# Substitutions in an antibody Fv against a YgiT-type zinc finger protein

The starting design is an antibody Fv whose heavy and light chains both rest on a bacterial YgiT-type zinc finger domain-containing protein.

Target sequence: MLCDICGSEGVKVRQITRTYGKGKDLLVIENIPVITCTHCGESYLTAETLHRIQQIKTNRKNLAVERPVEVASFGS

Starting design: VH: QVQLVQSGAEVKKPGASVKVSCKASGYTFTNYMIHWVRQAPGQGLEWMGYIVPSDGEAKYNEKFKGKATMTSDTSASTAYMELSSLRSDDTAVYYCARLSRLNLDENYWGQGTTVTVSS VL: DIVMTQSPSTLSASVGDRVTITCKASQSIYLALAWYQQKPGKAPKLLISDADDLQSGVPSRFSGSGSGTEFTLTISSLQPDDFATYFCQQYLRLPFTFGQGTKLEIK

Predicted starting complex, target first:
């Protein structure tokens, strides 16, 4: 796999969790693959990954599961 | 804490060259590439290219090949862009930037360098 | 190259107005779209990433929407500090490309 910016072979794949939206509309997407280039320092999501995220956001009723989550406010 | 500080404004005649500097601080300079973006008066932004400080590799937007040369000096934590054979339509503000496509809140821009080319 | 086209080029509005700026990409960029605000003599300020993700410290009257090829920046109730130039950027691939900008002027 080559970096899509600099073309280097020194890329690593790691997984992250991102949240989208707020409050009762909060969506959590786990295990998102991130490409990290050890040559130029770029970290990015591939077009395929971005496409999948878009699909999940538009069809969350079928692609996400509801789970209880504890929410704490730091200041309140 | 991350800062990109650019050299001062330049006034040049057509046919001359100019070298803009971009001094980085607050991070490990060799770990990130530096992009260059220009903005002509009253116009939008154009991506010009990047330099990779760790090995000196540069890549250019096709529009600016032959016009711009991007280099760096790792001992001074400084990126440079030289513009050659200046024309009046090279008049613009030139920005250096450290850009991230993953975490855009970690994007840092220099203050800009105005280059004016006039007879 | 991915062409980013903004509309309108200039928008005149009054304090309190709701304004909408549109950005179209010549091919799908999925969610890889940012919105910037720029005031004269200053570097661009990031407002929104990932099409709809409001940056920390940006007022909640700013919002973004869209995906694929069509995107919208909305200011729900215009404030005096909001008169500036706004532009979108795709960051899917090089060359990074920007919309031509929308100048938001006081009416």
């Amino acid at each position: 796999m080559l970096c899509d910016i600099c073309g280097s072979e020194g890329v690593k794949v790691r997984q992250i969790t991102r949240t989208y939206g707020k409050g009762k509309d909060l969506l959590v997407i786990e295990n998102i693959p991130v490409i990290t280039c050890t040559h130029c320092g770029e970290s990015y999501l591939t077009a395929e990954t971005l496409h999948r995220i878009q699909q999940i956001k538009t069809n969350r009723k079928n692609l996400a599961v509801e789970r209880p989550v504890e929410v704490a406010s730091f200041g309140s | 804490q991350v800062q990109l500080v650019q050299s001062g404004a330049e006034v040049k005649k057509p046919g001359a060259s100019v070298k803009v500097s971009c001094k980085a601080s607050g991070y490990t300079f060799t770990n990130y590439m530096i992009h260059w973006v220009r903005q002509a008066p009253g116009q939008g932004l154009e991506w010009m290219g990047y330099i990779v400080p760790s090995d000196g590799e540069a890549k250019y937007n096709e529009k600016f090949k032959g016009k711009a040369t991007m280099t760096s000096d790792t001992s001074a934590s400084t990126a440079y862009m030289e513009l050659s054979s200046l024309r009046s339509d090279d008049t613009a503000v030139y920005y250096c930037a450290r850009l991230s496509r993953l975490n855009l809140d970690e994007n840092y821009w220099g203050q800009g360098t105005t280059v004016t080319v006039s007879s | 190259d991915i062409v980013m086209t903004q509309s309108p080029s200039t928008l005149s509005a009054s304090v309190g107005d709701r304004v909408t700026i549109t950005c179209k990409a010549s091919q799908s960029i999925y969610l890889a779209l940012a919105w910037y605000q720029q005031k004269p003599g200053k570097a661009p300020k990031l407002l929104i990433s990932d099409a709809d993700d409001l940056q920390s410290g940006v007022p909640s009257r700013f919002s973004g929407s869209g995906s694929g090829t069509e995107f919208t920046l909305t200011i729900s109730s215009l404030q005096p500090d909001d008169f500036a130039t706004y532009f979108c950027q795709q960051y899917l691939r090089l060359p990074f490309t920007f919309g031509q900008g929308t100048k938001l002027e006081i009416k």

Numbering runs sequentially along each chain, without an antibody scheme. Heavy Met33, Tyr50, Val52, Asp55 and Arg101 cover the target around Ile5 and His39 to Glu42, while heavy Leu102 lies against target Val34, Ser43 and Leu45. Light Tyr30 and Leu31 follow the target's helix, and light Asp50 and Asp52 pair with target Arg18 and Lys57, respectively.

All structures and binding effects here are computed, and none has been tested experimentally. Each mutant is built on, and compared with, the best design so far, called the template.

## Heavy p.Leu102Lys + light p.Leu94Phe

Besides its packing, heavy Leu102 makes a backbone hydrogen bond to target Arg18. Light Leu94 touches target Ile5. The predicted effect of the pair is a large loss of binding. Neither new residue can be placed reliably, so contacts offer no explanation, though a charge in leucine's largely nonpolar site may be costly.

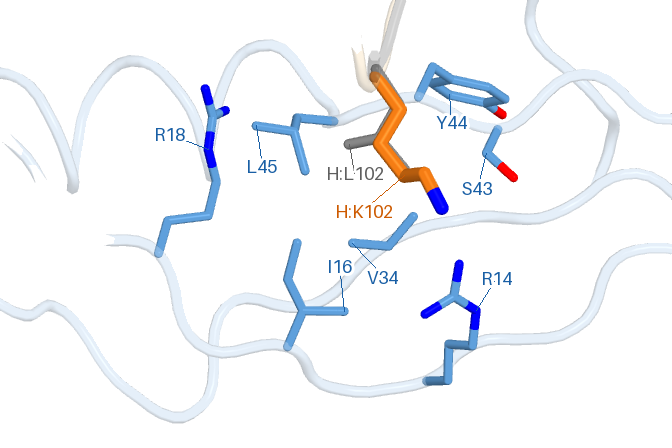
Heavy p.Leu102Lys, old side chain gray and new orange, with target residues including Arg18, Val34, Ser43 and Leu45 in blue. Here and below, any dashes link polar atoms that lie close in one sampled model; some don't hold up in repeat predictions, and the text doesn't count them.

## Heavy p.Met33Leu

Heavy Met33, in CDR-H1, touches target Ile5, Cys40 and Glu42 and bonds to Cys40 backbone to backbone. Predicted binding stays about level, and the template stands. Leucine keeps the packing against Cys40 and Glu42, apparently enough here, although the other contacts lapse and heavy Arg101 stops packing against Glu42.

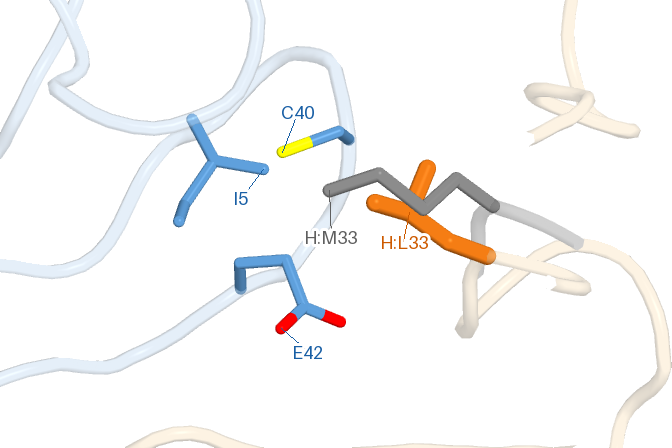
Heavy p.Met33Leu beside target Ile5, Cys40 and Glu42.

## Heavy p.Asn107Ser

Heavy Asn107, in CDR-H3, has no lasting contact with the target. Computationally, the mutant compares unfavorably with the template. Serine makes no steady contact either, but heavy Arg101 loses its salt bridge to target Asp4 and its packing against Glu42, and heavy Tyr50 stops packing against Ile5. Light Asp53 gains a salt bridge to target Arg18. The cost seems indirect, perhaps through loop shape.

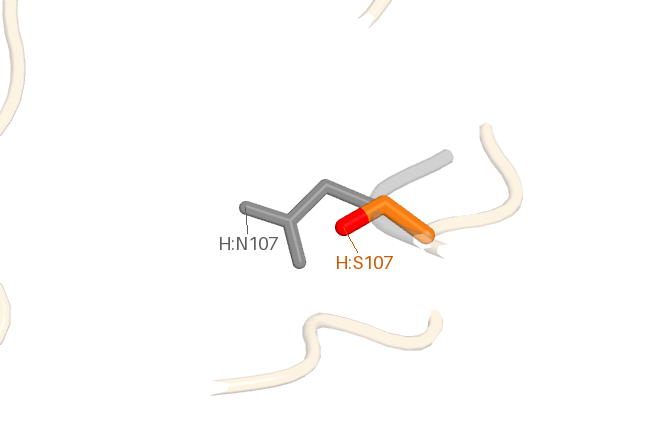
Heavy p.Asn107Ser, with no target residue near enough to draw.

## Heavy p.Arg101Met + light p.Asp53Glu

Heavy Arg101, in CDR-H3, forms salt bridges with target Asp4 and Glu42 and rests against Ile5, Glu42 and Tyr44. Light Asp53, in CDR-L2, has no steady partner. The modelled interface is likely better than the template's, and both substitutions are carried forward.

Methionine touches target Ile5 and Glu42, with a backbone hydrogen bond to Glu42. Glutamate, one carbon longer than aspartate, reaches target Tyr20, the Gly21 backbone and Lys57, where it forms a salt bridge. Heavy Lys59 replaces Tyr50 in bonding to the target's Ile5 backbone, and heavy Met33 loses its bond to Cys40. The added reach plausibly helps, but the two contributions cannot be separated.

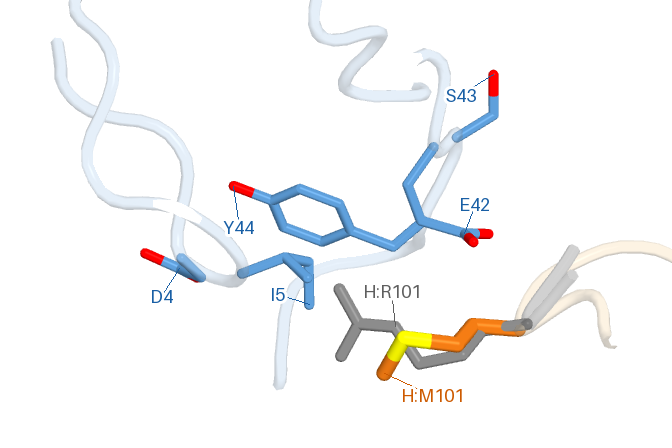
Heavy p.Arg101Met among target Asp4, Ile5, Glu42 and Tyr44.

## Heavy p.Asp55Ser + light p.Glu53Arg

Heavy Asp55, in CDR-H2, touches and hydrogen-bonds to target His39, while light Glu53 engages target Tyr20, Gly21 and Lys57. In simulations, this mutant binds far less favorably than the template. Serine retains only the hydrogen bond. Arginine touches target Tyr20 and bonds to the Thr19 backbone, but gives up the Lys57 salt bridge and sits near Arg18. Repulsion between like charges probably contributes.

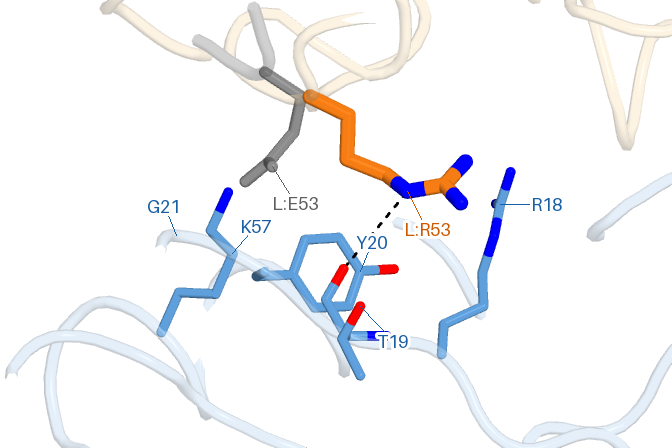
Light p.Glu53Arg with target Arg18, Thr19, Tyr20, Gly21 and Lys57.

## Heavy p.Met33Val + p.Met101Ile

Both heavy methionines lie against target Ile5 and Glu42, and Met33 also meets Cys40. What these substitutions do to predicted binding is reduce it sharply. Valine only grazes Cys40 and Glu42, and isoleucine holds no steady contact. Side chains that branch close to the backbone may fit this patch poorly when combined, despite new contacts from heavy Tyr50 to target Ile5 and Cys6.

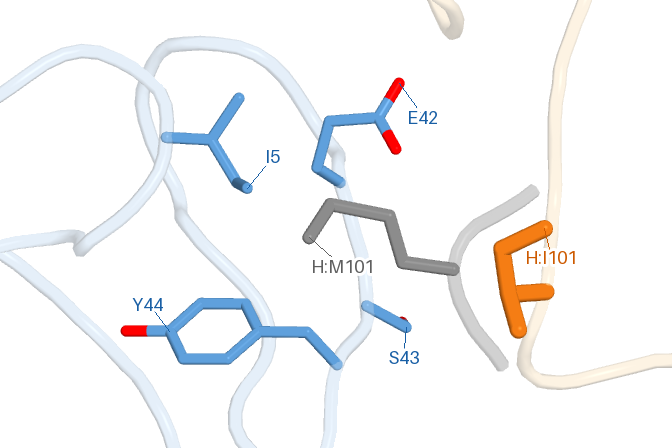
Heavy p.Met101Ile with target Ile5, Glu42, Ser43 and Tyr44.

## Heavy p.Met33Val + light p.Leu31Ile

Heavy Met33 spans target Ile5, Cys40 and Glu42, and light Leu31, in CDR-L1, meets Ile53 and Gln54 on the target's helix. Computed binding stays roughly level, leaving the template unchanged. Isoleucine preserves both helix contacts. Valine packs against target Glu42 and makes a backbone hydrogen bond to it, as heavy Met101 loses those same contacts. Since valine is tolerated here, the previous loss more likely involves p.Met101Ile, alone or in combination.

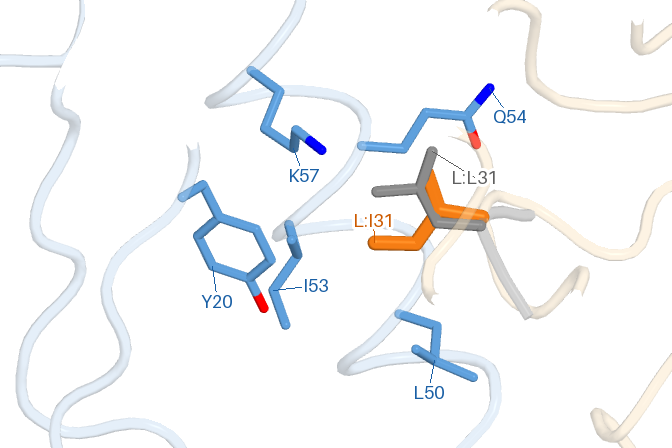
Light p.Leu31Ile near target Leu50, Ile53, Gln54 and Lys57.

## Heavy p.Tyr50Asp

In this template, heavy Tyr50 of CDR-H2 only brushes target Ile5 and Cys6. Computationally, the mutant binds comparably to the template and is not kept. Aspartate finds no steady partner, suggesting that the ring contributes little here.

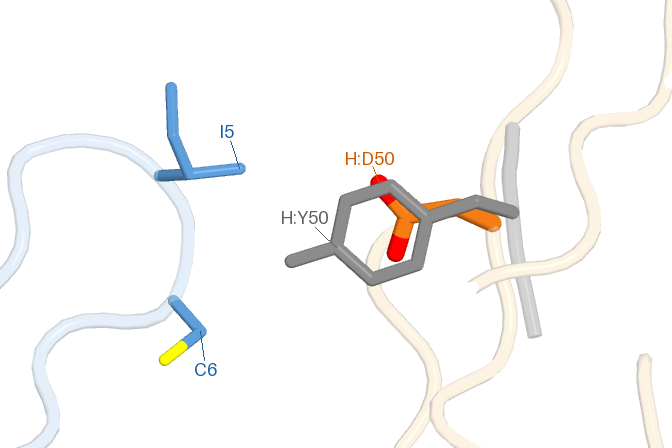
Heavy p.Tyr50Asp with target Ile5 and Cys6.

## Heavy p.Asn31Ser

Heavy Asn31, in CDR-H1, skims target Cys40 and Gly41. The modelled interface is likely on a par with the template's, so asparagine stays. Serine skims the same residues, and heavy Tyr50 regains its bond to the target's Ile5 backbone. The position seems too peripheral to matter much.

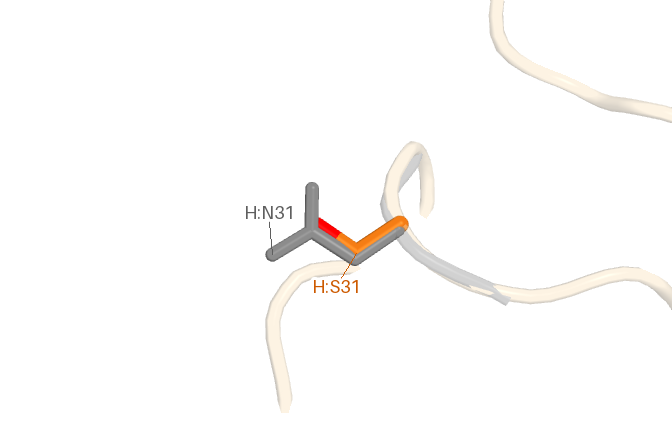
Heavy p.Asn31Ser, with no target residue within drawing distance.

## Heavy p.Met101Lys + p.Leu102Gln

Heavy Met101 contacts target Ile5 and Glu42, and its neighbor Leu102 contacts target Arg18, Val34, Ser43 and Leu45. In simulations, the mutant binds much less favorably than the template. No dependable arrangement emerges from which to read contacts. Making two adjacent hydrophobic residues polar probably removes important packing.

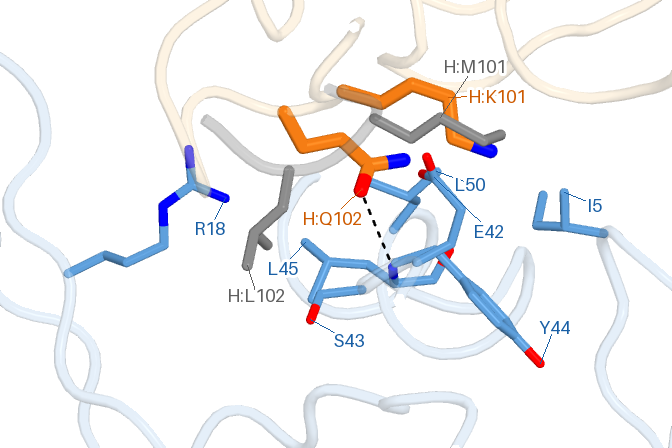
Heavy p.Met101Lys + p.Leu102Gln with target residues including Ile5, Arg18, Glu42 and Leu45.

## Heavy p.Leu102Pro

Heavy Leu102 uses its side chain against target Val34, Ser43 and Leu45 and its backbone to bond with Arg18. The computed effect of proline is to weaken binding greatly. It keeps none of these contacts, and heavy Met101 loses target Ile5 and its bond to Glu42. Met101 now meets target Tyr44, and heavy Leu104 meets Ser43. Proline's short, rigid ring likely both removes an anchor and reshapes the loop.

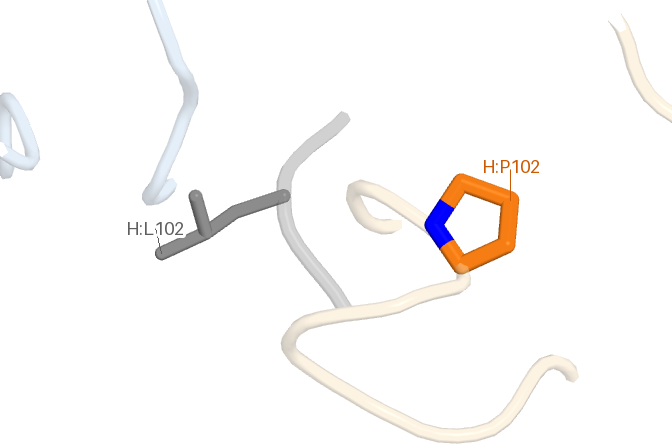
Heavy p.Leu102Pro, with the old binder laid onto the new pose and no target residue close enough to draw.

## Heavy p.Tyr32Arg

Heavy Tyr32, in CDR-H1, makes no persistent target contact. Predicted binding rises, and this mutant becomes the template. Arginine lies against target Gly41 and forms a salt bridge with Glu42, while heavy Tyr50 recovers its bond to the Ile5 backbone. The likely gain is a long, positive side chain reaching an acidic partner from a previously idle position.

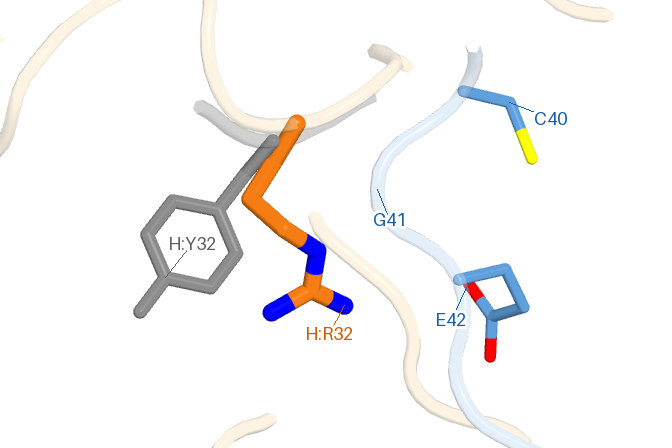
Heavy p.Tyr32Arg beside target Cys40, Gly41 and Glu42.

## Heavy p.Asn31Asp + p.Tyr50Phe

Heavy Asn31 grazes target Cys40 and Gly41, and heavy Tyr50 bonds to the target's Ile5 backbone. Computationally, the mutant binds about as well as the template, which is retained. Aspartate remains marginal. Phenylalanine, lacking the hydroxyl, exchanges the hydrogen bond for packing against target Ile5 and Cys6, apparently an even trade.

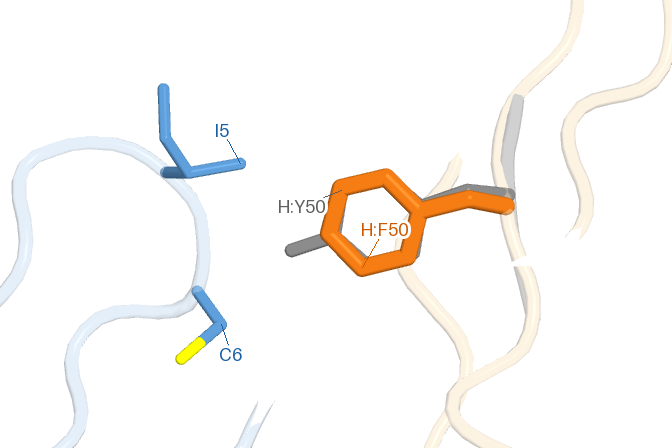
Heavy p.Tyr50Phe with target Ile5 and Cys6.

## Heavy p.Met33Leu

Heavy Met33, now next to Arg32, touches target Ile5, Cys40 and Glu42 and shares a backbone bond with Cys40. The modelled interface is likely better than the template's, and leucine is adopted. It packs against Cys40 and Glu42 and makes a backbone hydrogen bond to Glu42, while heavy Arg32 adds packing against that glutamate. The same substitution is neutral on the starting design, so its value appears to depend on context, possibly on letting Arg32 settle closer.

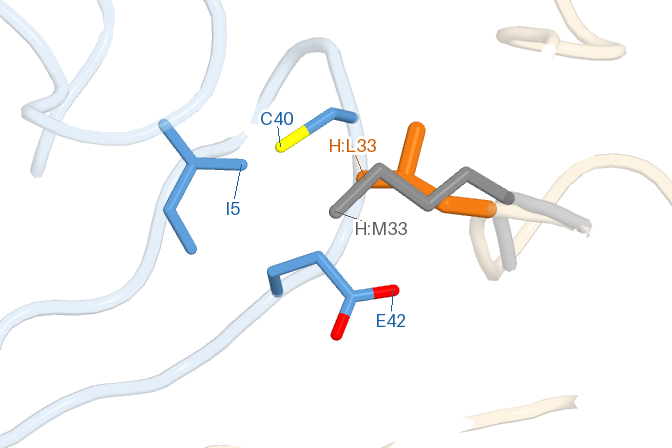
Heavy p.Met33Leu with target Ile5, Cys40 and Glu42.

## Heavy p.Val52Gln

Heavy Val52, in CDR-H2, rests on target Cys40. In simulations, the mutant binds about as favorably as the template, and valine stays. Glutamine keeps that contact and hydrogen-bonds to target His39, and heavy Lys59 bonds to the Ile5 backbone. The new bonds may only repay the cost of taking polar groups out of water.

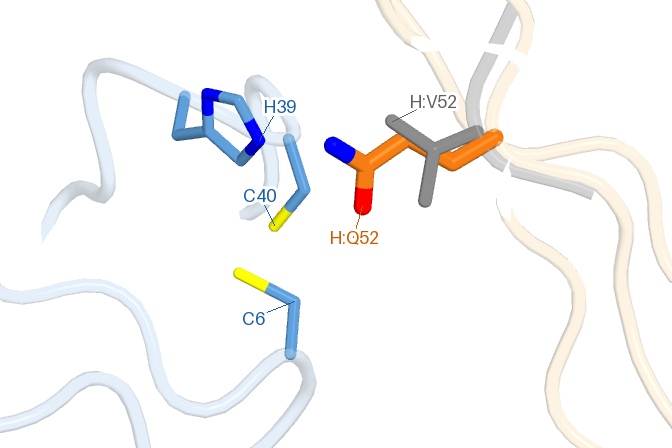
Heavy p.Val52Gln near target Cys6, His39 and Cys40.

## The resulting design and the target's preferences

The best design carries heavy p.Tyr32Arg + p.Met33Leu + p.Arg101Met and light p.Asp53Glu. It is predicted to bind far better than the start, with a confidently modelled interface.

Final design: VH: QVQLVQSGAEVKKPGASVKVSCKASGYTFTNRLIHWVRQAPGQGLEWMGYIVPSDGEAKYNEKFKGKATMTSDTSASTAYMELSSLRSDDTAVYYCARLSMLNLDENYWGQGTTVTVSS VL: DIVMTQSPSTLSASVGDRVTITCKASQSIYLALAWYQQKPGKAPKLLISDADELQSGVPSRFSGSGSGTEFTLTISSLQPDDFATYFCQQYLRLPFTFGQGTKLEIK

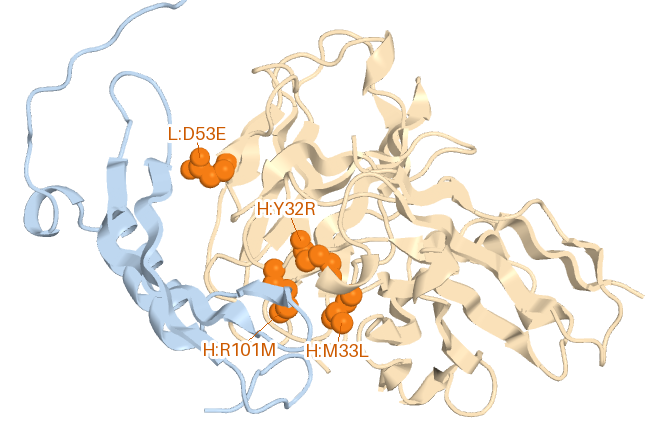
The whole final complex, target pale blue and binder pale orange, with side chains that differ from the start as orange spheres.

The predictions favor a hydrophobic center in CDR-H3: flexible methionine at heavy 101 against target Ile5, and leucine at heavy 102 against target Val34, Ser43 and Leu45. Beside it, they favor arginine at heavy 32 and leucine at heavy 33, converging on target Glu42, with heavy Asp55 retained at target His39.

On the light chain, the favored design offers acidic residues at 50, 52 and 53 to target Arg18 and Lys57, including the longer glutamate at 53. Light Tyr30, Leu31 and Leu92 supply aromatic and aliphatic packing along the target's helix.

Heavy 31, 50 and 52 tolerate the substitutions tried without predicted gain. The predictions argue against proline at heavy 102 and serine at heavy 107, even though the latter makes no steady contact. With less certainty, because the evidence comes from paired substitutions, they also disfavor polar residues at heavy 102, isoleucine or lysine at heavy 101, and positive charge at light 53.